Engineer: How does a binder grip a surface where aromatic and aliphatic side chains lie among arginines and a lysine? It has to cover the greasy patches without leaving polar groups cut off from water and unpaired. The surface belongs to a putative CRISPR-associated protein from Micrococcales, and the binder is a nanobody.

The target sequence is: MYLTKFSLNPSRRGTRHLLGSPQRMHAAVLACYPPEAQTGRVLWRVDRPQRHECFLYVVGAAEPDLTTLVEQAGWPMTQTWQTTTYAPFLSRLADGQRWRFRLSANPVHVLRQEGAPRGKVVPHVTAHQQEQWLREHGAGWGFSICDPEGAAEGGVVVTGRQADAFSRGDPAGGRRGRVTISRVQFDGALTVTDVGLFREALVGGMGRAKAYGCGLMTLARPR

The starting nanobody is: QVQLVESGGGLVQAGGSLRLSCAASGRTISTFDVGWYRQAPGKQRELVAAIDTDDYTIYGDFVKGRFTISRGNAKNTVYLQMNSLSVEDTAVYYCAATDRRSSPNFGLFPSDYQYWGQGTQVTVSS

Folding the sequences together gives this model.
Amino acid sequence: MYLTKFSLNPSRRGTRHLLGSPQRMHAAVLACYPPEAQTGRVLWRVDRPQRHECFLYVVGAAEPDLTTLVEQAGWPMTQTWQTTTYAPFLSRLADGQRWRFRLSANPVHVLRQEGAPRGKVVPHVTAHQQEQWLREHGAGWGFSICDPEGAAEGGVVVTGRQADAFSRGDPAGGRRGRVTISRVQFDGALTVTDVGLFREALVGGMGRAKAYGCGLMTLARPR
Amino acid sequence: QVQLVESGGGLVQAGGSLRLSCAASGRTISTFDVGWYRQAPGKQRELVAAIDTDDYTIYGDFVKGRFTISRGNAKNTVYLQMNSLSVEDTAVYYCAATDRRSSPNFGLFPSDYQYWGQGTQVTVSS
């Protein structure tokens, strides 16, 4: 597994074009891999730690070539991406460790419909529902949310929300269902409860909509 | 402003050892995440080792237990002990430091580091 960091140039039209559509970004990320590597697990996320800094993170089984992406949306006269093996970091994870985290995900729930054989999948819409969704899924991904001492909440916060709507391509040209993806950014603190499940989730992605920039969790040391 | 100066490089026979030093001036190194990176001709800089302000350490895959990063805070210095050196370890070794914690996955990328030393050459002869 490889982790890549790419500096997007936020003042370029090419960057705004990619940021405006998760489908375009996903296609651009996949184009950095040879065809045989495109069918594997490829996770990506865009972070904007400051207004003039914009970073694309990518996790995949192969080393990518971002030359075309640099030309479209990067800084062509300087080296703008770096790739490293992810295994050394992952191998040092252990049960009971505390980490700060960021995750962009697609929180959903099932509405039961009378007379239907299965329920309808719909997004969670409030920050509280979205935070609760992550708490409930954490155990299956090998972690629990780490709340402040003496508090029942506050260990995870929704720090960004975006609803992306696109037309799903239909070659026949008729009207199709619009695809709407609710992307929710979480920041918080976690404790590793099952390191095996946690490693699997970090490289495999957490939740739905991985092709739309969801499911990539990153970790930082606690302050 | 912090300035970083590497020392302790040089020529060594395969199987030998070196200890690199990264001396900081202008600010206290204990408040920084510190990394050692190396660059061989024609290659990109690669992680050798990193240590955060709580002494959590990571090592590049090729290190395989041969190298150890440590702090000498009384001397405002970070060390890299390099044992069992081979010809493949020949490179320029750079010390880097940052006090920003904005980047995910601590110490993995050279671009996460704000301050860099000039580098010290390590040459391993067969």
């Amino acid at each position: 597994m490889y982790l890549t960091k790419f500096s997007l140039n936020p003042s370029r039209r090419g960057t705004r074009h990619l940021l405006g559509s998760p489908q375009r970004m996903h296609a651009a990320v996949l184009a950095c891999y040879p065809p045989e590597a495109q069918t594997g697990r490829v996770l990506w996320r865009v972070d904007r730690p400051q207004r003039h800094e914009c970073f694309l993170y990518v996790v995949g089984a192969a080393e990518p070539d971002l030359t075309t992406l640099v030309e479209q949306a990067g800084w062509p006269m300087t080296q703008t991406w770096q790739t490293t093996t992810y295994a050394p970091f992952l191998s040092r994870l252990a049960d009971g460790q505390r980490w700060r985290f960021r995750l962009s995900a697609n929180p959903v729930h099932v509405l039961r419909q009378e007379g239907a054989p299965r329920g309808k999948v719909v997004p969670h819409v409030t920050a509280h529902q979205q935070e609760q969704w992550l708490r409930e899924h954490g155990a299956g991904w090998g972690f629990s949310i780490c709340d402040p001492e003496g508090a029942a909440e506050g260990g995870v916060v929704v720090t960004g929300r975006q609803a992306d709507a696109f037309s799903r391509g239909d070659p026949a040209g008729g009207r199709r269902g619009r695809v709407t993806i609710s992307r929710v950014q979480f920041d918080g603190a976690l404790t590793v409860t099952d390191v095996g499940l946690f490693r699997e989730a970090l490289v495999g992605g957490m939740g739905r909509a991985k092709a739309y920039g969801c499911g990539l969790m990153t970790l930082a040391r606690p302050r | 402003q912090v300035q970083l100066v590497e020392s302790g490089g040089g020529l060594v026979q395969a199987g030998g050892s070196l200890r690199l030093s990264c001396a900081a001036s202008g600010r206290t190194i204990s408040t920084f995440d510190v990394g050692w990176y190396r660059q061989a001709p024609g290659k990109q800089r690669e992680l050798v080792a990193a240590i955060d302000t709580d002494d959590y350490t990571i090592y590049g895959d090729f290190v395989k237990g041969r190298f150890t990063i440590s702090r000498g805070n009384a001397k405002n210095t970070v060390y890299l002990q390099m044992n069992s050196l081979s010809v493949e370890d020949t490179a320029v070794y750079y010390c880097a430091a940052t006090d920003r914690r904005s980047s995910p996955n601590f110490g993995l990328f050279p671009s996460d580091y704000q301050y860099w030393g000039q580098g010290t050459q390590v040459t391993v002869s067969s």

Analyst: Every structure and outcome here is predicted, and none is measured. Numbering runs sequentially along each chain, with no antibody scheme. Each mutant is made from and compared with the reference, meaning the best design so far.

Engineer: In the binder's CDR2, Tyr56 rests against target Trp99 and Arg221. What does tyrosine 56 to phenylalanine do?

Analyst: It ranks far better and becomes the reference. The ring keeps both partners and adds target Arg92. Elsewhere, binder Phe106 reaches target Arg221, and binder Asn105 gains a hydrogen bond to the backbone of target Leu219. Probably a plain ring sits more comfortably between the tryptophan and the arginine stems, with no hydroxyl to accommodate.

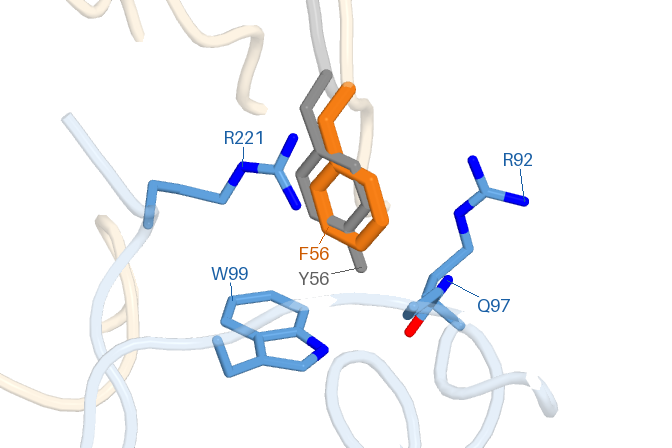
Tyrosine 56 to phenylalanine beside target Arg92, Trp99 and Arg221, with the old side chain gray, the new one orange and target residues blue. These views use one predicted model apiece and draw its polar contacts as dashes; the description keeps to bonds found in a majority of the models.

Engineer: Take phenylalanine 56 to alanine, at that same site, with phenylalanine 109 to tyrosine. Phe109, in CDR3, lies on target Leu3, Thr4, Lys5, Gln82 and Thr84.

Analyst: The calculation strongly disfavors the pair. No reliable binding arrangement emerges, so there are no contacts to interpret, and this mutant cannot separate the two effects.

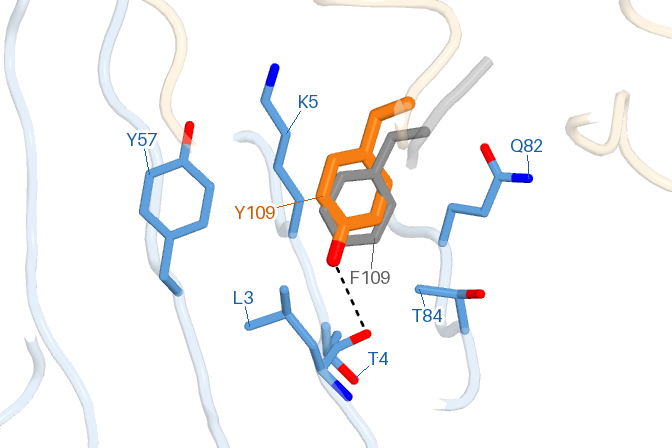
Phenylalanine 109 to tyrosine, with target Leu3, Lys5, Gln82 and Thr84.

Engineer: What about aspartate 99 to arginine with proline 104 to methionine, both in CDR3? Asp99 has no steady partner, while Pro104 touches target Tyr57 and Thr218.

Analyst: The predicted effect is positive, and both enter the reference. Arg99 has no steady partner either, and Met104 keeps only Thr218. The contacts don't explain the gain or show which substitution supplies it.

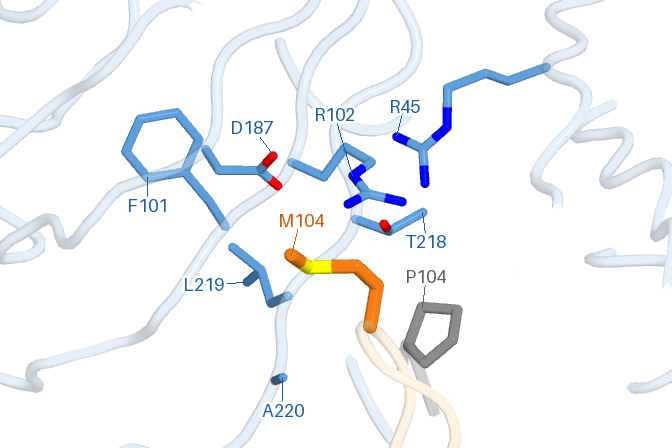
Proline 104 to methionine near target Thr218, Leu219 and Ala220.

Engineer: In CDR2, Phe56 and Ile58 both lean on target Arg92. How does phenylalanine 56 to aspartate fare alongside isoleucine 58 to methionine?

Analyst: The modelled interaction gets much weaker. Met58 spans target Pro88, Phe89 and Arg92, but Asp56 only grazes Arg92. Binder Arg100 loses its salt bridge to target Glu53, and binder Arg101 approaches the like charge of target Arg221. Losing the ring is a likely cost, since a small carboxylate cannot cover the same surface.

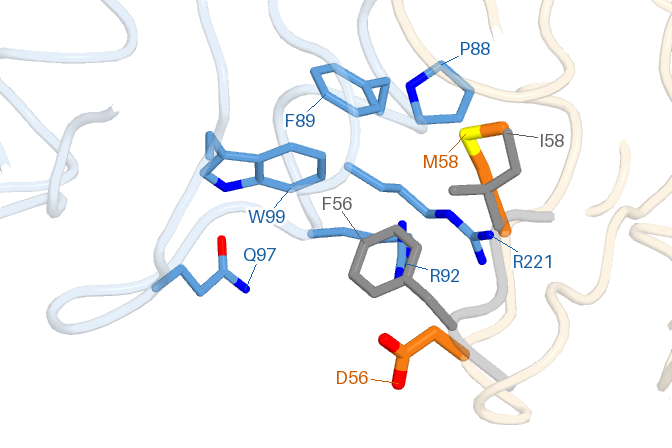
Phenylalanine 56 to aspartate and isoleucine 58 to methionine, with target Pro88, Phe89, Arg92, Trp99 and Arg221.

Engineer: And phenylalanine 109 to tyrosine alone, on the target strands bearing Leu3 and Thr84?

Analyst: That ranks far worse. Tyr109 loses target Thr4 and keeps its other neighbors. The only added group is a hydroxyl, which suggests that the site lacks room for it or strips it of water without offering a partner.

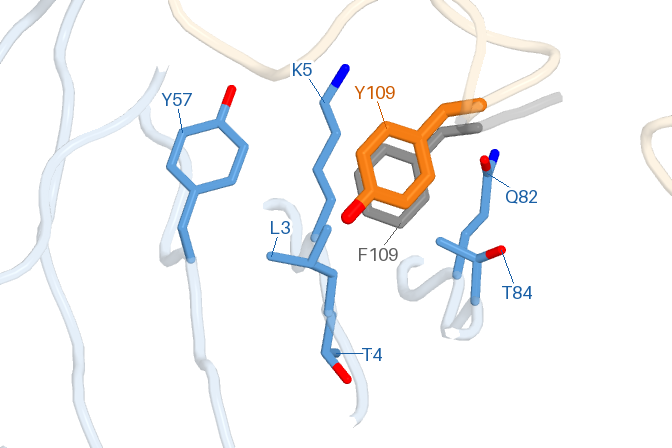
Phenylalanine 109 to tyrosine among target Leu3, Thr4, Lys5, Gln82 and Thr84.

Engineer: Binder Asp52 forms a salt bridge with target Arg221, as binder Arg100 does with target Glu53. What follows from aspartate 52 to glycine plus arginine 100 to lysine?

Analyst: The ranking is about the same, and the reference stays. Gly52 has no steady contact and Lys100 hardly reaches Glu53. Binder Asp54 now pairs with Arg221, which may compensate.

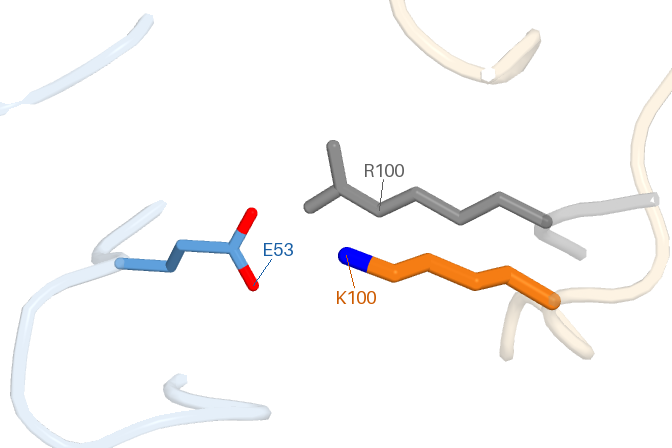
Arginine 100 to lysine beside target Glu53.

Engineer: Consider threonine 57 to tyrosine with leucine 108 to valine. The Thr57 backbone hydrogen-bonds to target Arg92, and Leu108, in CDR3, touches target Thr84, Tyr86 and Phe89.

Analyst: Together they are predicted to destabilize the complex. The new tyrosine keeps the backbone bond and lies against Arg92, but Val108 merely brushes Thr84. Valine may be too short for that aromatic patch, though its effect isn't isolated.

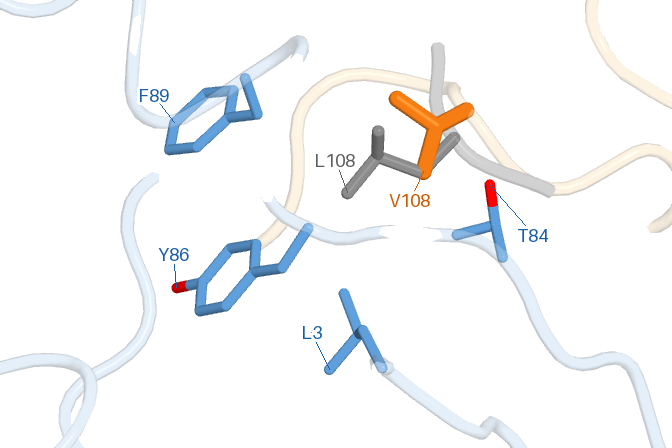
Leucine 108 to valine, with target Thr84, Tyr86 and Phe89.

Engineer: What does phenylalanine 56 to tyrosine do in this reference, where the ring contacts target Arg92, Trp99 and Arg221?

Analyst: It ranks worse. Tyr56 keeps those neighbors and even hydrogen-bonds to the Arg92 backbone, while binder Arg100 loses its salt bridge. The new bond plausibly fails to repay the cost of taking the hydroxyl out of water.

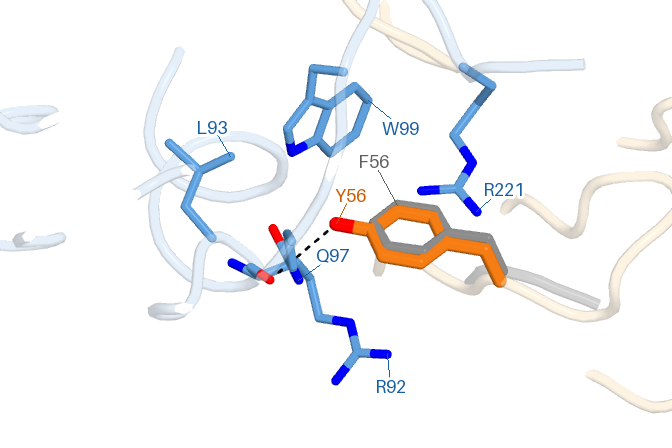
Phenylalanine 56 to tyrosine near target Arg92, Leu93, Trp99 and Arg221.

Engineer: Suppose phenylalanine 56 to tyrosine comes with methionine 104 to proline. Met104 touches only target Thr218.

Analyst: The predicted effect is negative. Pro104 regains target Tyr57, and binder Asn105 meets target Leu3. Tyr56 again bonds to the backbone of target Arg92, but no longer rests against that residue. The tyrosine could account for the decline, since it is disfavored alone.

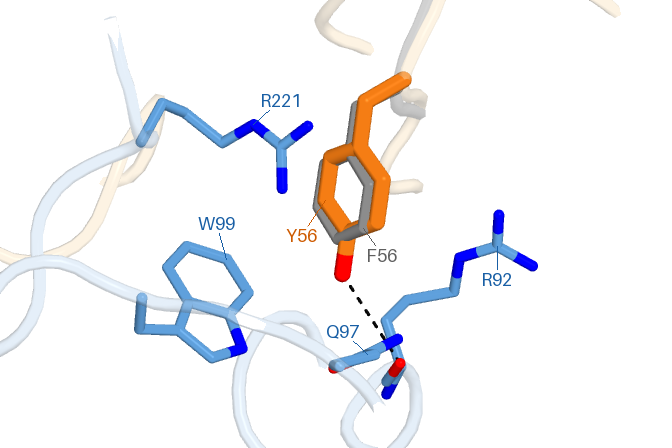
Phenylalanine 56 to tyrosine, with target Arg92, Gln97, Trp99 and Arg221.

Engineer: How about isoleucine 58 to glutamine? The isoleucine sits against Arg92 on the target's helix.

Analyst: The modelled interaction gets weaker. Gln58 only skims target Phe89 and Arg92, while binder Phe56 loses Arg92 and binder Leu108 loses Phe89. A polar amide seems to support this hydrophobic cluster poorly.

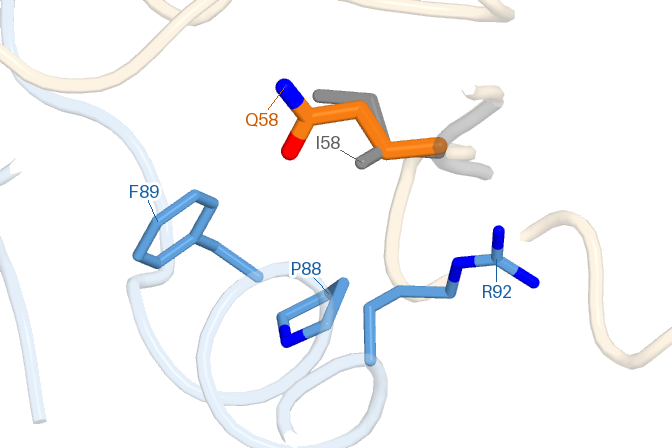
Isoleucine 58 to glutamine beside target Pro88, Phe89 and Arg92.

Engineer: Now pair methionine 104 to proline with asparagine 105 to phenylalanine. Met104 touches target Thr218, and Asn105 bonds backbone to backbone with target Leu219.

Analyst: This mutant is favored by the calculation and becomes the reference. Phe105 keeps the backbone bond and nestles among target Leu3, Tyr57, Tyr86, Phe89 and Thr218. Pro104 touches target Tyr57 and Thr218, and binder Ile58 gains target Pro88 and Phe89. Filling a largely hydrophobic hollow is the likely benefit, although proline may contribute by stiffening the loop.

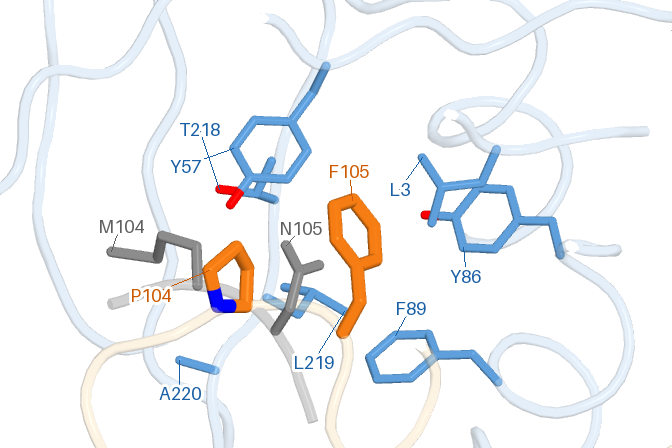
Methionine 104 to proline and asparagine 105 to phenylalanine, with target Leu3, Tyr57, Tyr86, Phe89, Thr218 and Leu219.

Engineer: What happens with arginine 99 to threonine and arginine 100 to aspartate? Binder Arg99 has no regular partner, and its neighbor pairs with target Glu53.

Analyst: The predicted effect is about neutral, so neither is kept. Neither new side chain holds a target contact, though binder Arg101 gains a backbone hydrogen bond with the target's own Arg100. The Glu53 bridge appears dispensable, perhaps because water competes for both charges.

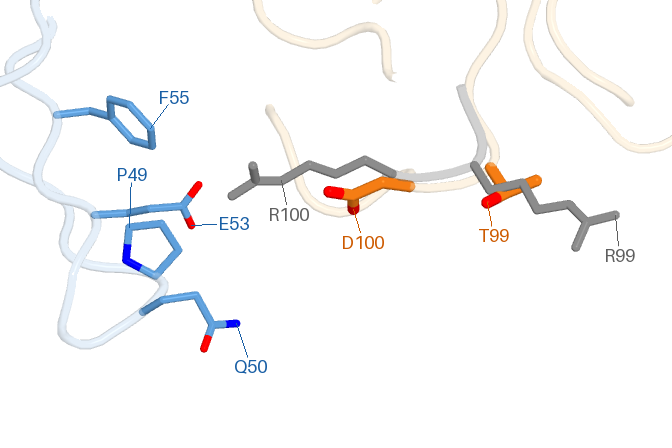
Arginine 99 to threonine and arginine 100 to aspartate near target Pro49, Gln50, Glu53 and Phe55.

Engineer: Binder Ile58 now rests on target Pro88 and Phe89. What of isoleucine 58 to tryptophan?

Analyst: It is predicted to destabilize the complex greatly. Trp58 retains only Phe89, binder Phe105 loses that same residue, and binder Leu108 loses target Thr84. The bridge to target Glu53 also goes. The bulky indole probably pushes its neighbors out of place.

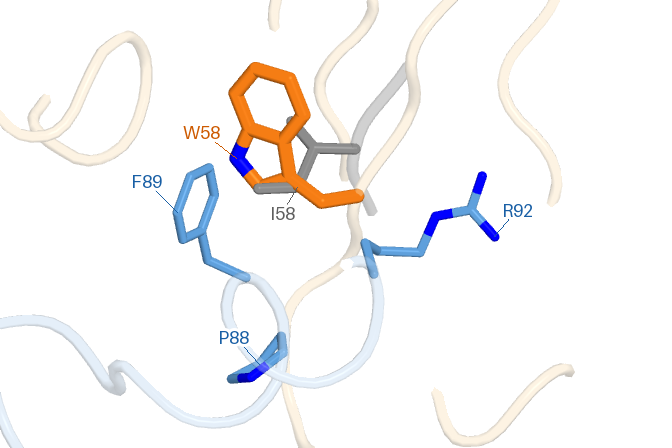
Isoleucine 58 to tryptophan, with target Pro88, Phe89 and Arg92.

Engineer: And threonine 53 to aspartate with aspartate 54 to tyrosine? Neither CDR2 position has a lasting target contact.

Analyst: The mutant ranks worse. Asp53 forms a salt bridge with target Arg223, Tyr54 lies against it, and binder Phe56 and Leu108 gain contacts on the helix. However, binder Phe105 loses target Phe89 and its bond to Leu219, and binder Phe106 leaves target Arg221. The added contacts may come at the expense of CDR3's seating.

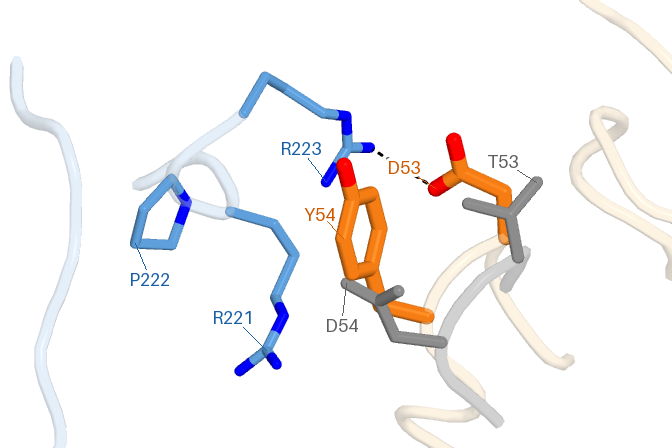
Threonine 53 to aspartate and aspartate 54 to tyrosine beside target Arg221, Pro222 and Arg223.

Engineer: Take phenylalanine 56 to aspartate with proline 110 to histidine. Phe56 lies among target Arg92, Trp99 and Arg221, while Pro110, in CDR3, just grazes target Gln82.

Analyst: The predicted effect is strongly negative. His110 settles against Gln82 with a backbone hydrogen bond, but Asp56 scarcely meets Arg92, and binder Arg101 again nears the positive Arg221. Both mutants carrying Asp56 fall sharply, which points to the missing ring without isolating it.

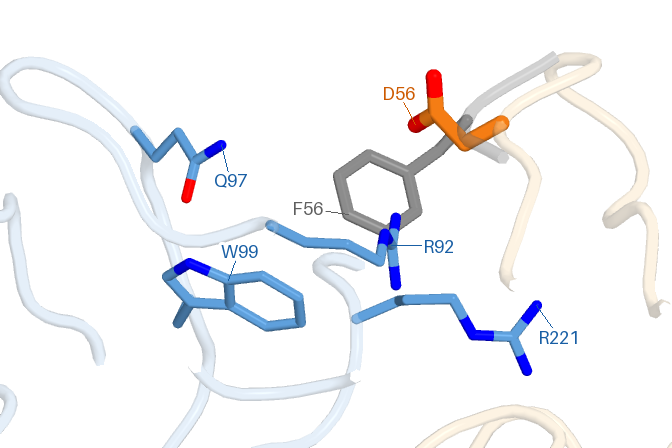
Phenylalanine 56 to aspartate near target Arg92, Trp99 and Arg221.

Engineer: What about phenylalanine 109 to leucine? The ring still covers target Leu3, Thr4, Lys5, Gln82 and Thr84.

Analyst: The modelled interaction gets far weaker. Leu109 loses Leu3 and Thr4, binder Phe105 loses target Phe89 and the Leu219 bond, and the bridge to target Glu53 disappears. Taken with the tyrosine result, this suggests the site needs a flat ring with a nonpolar tip, and that hydrophobicity alone is insufficient.

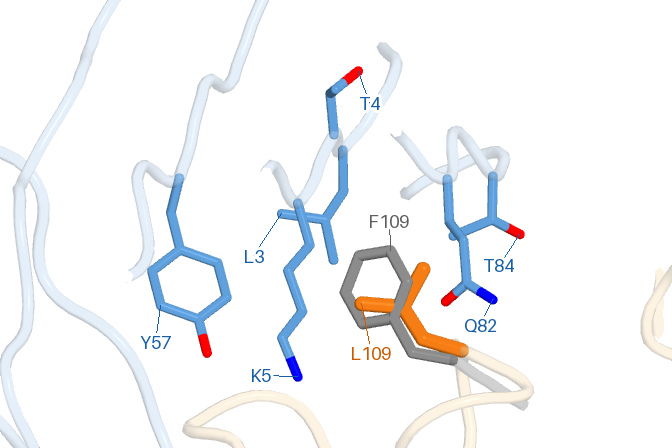
Phenylalanine 109 to leucine, with target Leu3, Thr4, Lys5, Gln82 and Thr84.

Engineer: How does isoleucine 58 to methionine fare with serine 111 to threonine? Ile58 touches target Pro88 and Phe89, and Ser111, in CDR3, hydrogen-bonds to target Gln82.

Analyst: It ranks about level, and the reference is unchanged. Met58 keeps both partners and adds target Arg92. Thr111 only brushes target Lys5 and Gln82, while binder Arg45 gains a backbone hydrogen bond with Gln82. Flexible, nonpolar methionine seems acceptable here, though opposing effects could be cancelling.

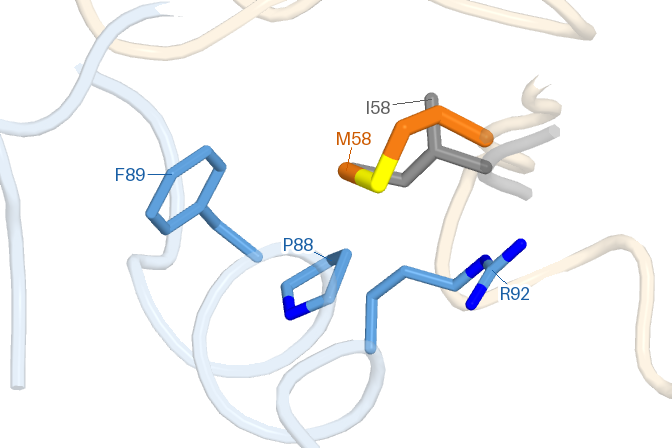
Isoleucine 58 to methionine beside target Pro88, Phe89 and Arg92.

Engineer: Which design ranks best overall?

Analyst: The one carrying tyrosine 56 to phenylalanine, aspartate 99 to arginine and asparagine 105 to phenylalanine, with position 104 back at its starting proline. It ranks far better than the start, and its interface is predicted with confidence.

Its sequence is: QVQLVESGGGLVQAGGSLRLSCAASGRTISTFDVGWYRQAPGKQRELVAAIDTDDFTIYGDFVKGRFTISRGNAKNTVYLQMNSLSVEDTAVYYCAATRRRSSPFFGLFPSDYQYWGQGTQVTVSS

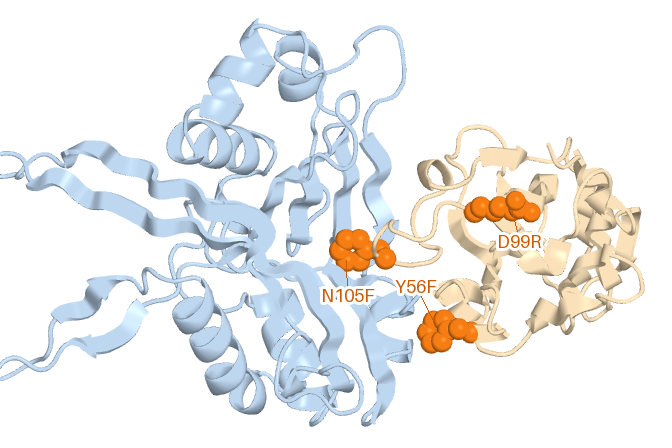
The whole final complex, with the target pale blue, the binder pale orange and side chains that differ from the start as orange spheres.

Engineer: So what does this target want from a binder?

Analyst: The predictions favor phenylalanine at binder position 56, against target Arg92, Trp99 and Arg221, and at 109, on the strands around target Leu3 and Thr84. They also favor Phe105 together with Pro104, filling the hollow by target Tyr86 and Phe89 while keeping the backbone bond to Leu219. Binder position 58 suits a medium-sized nonpolar side chain, and 108 probably needs leucine's reach.

Salt bridges from binder Asp52 and Arg100 look replaceable, the one from binder Asp112 to target Lys5 is untested, and binder Arg99 has no demonstrated role of its own. The calculation disfavors a hydroxyl on ring 56 or 109, leucine at 109, glutamine or tryptophan at 58, and every mutant lacking a ring at 56. Extra contacts at the rim do not appear to make up for disturbing the hydrophobic center.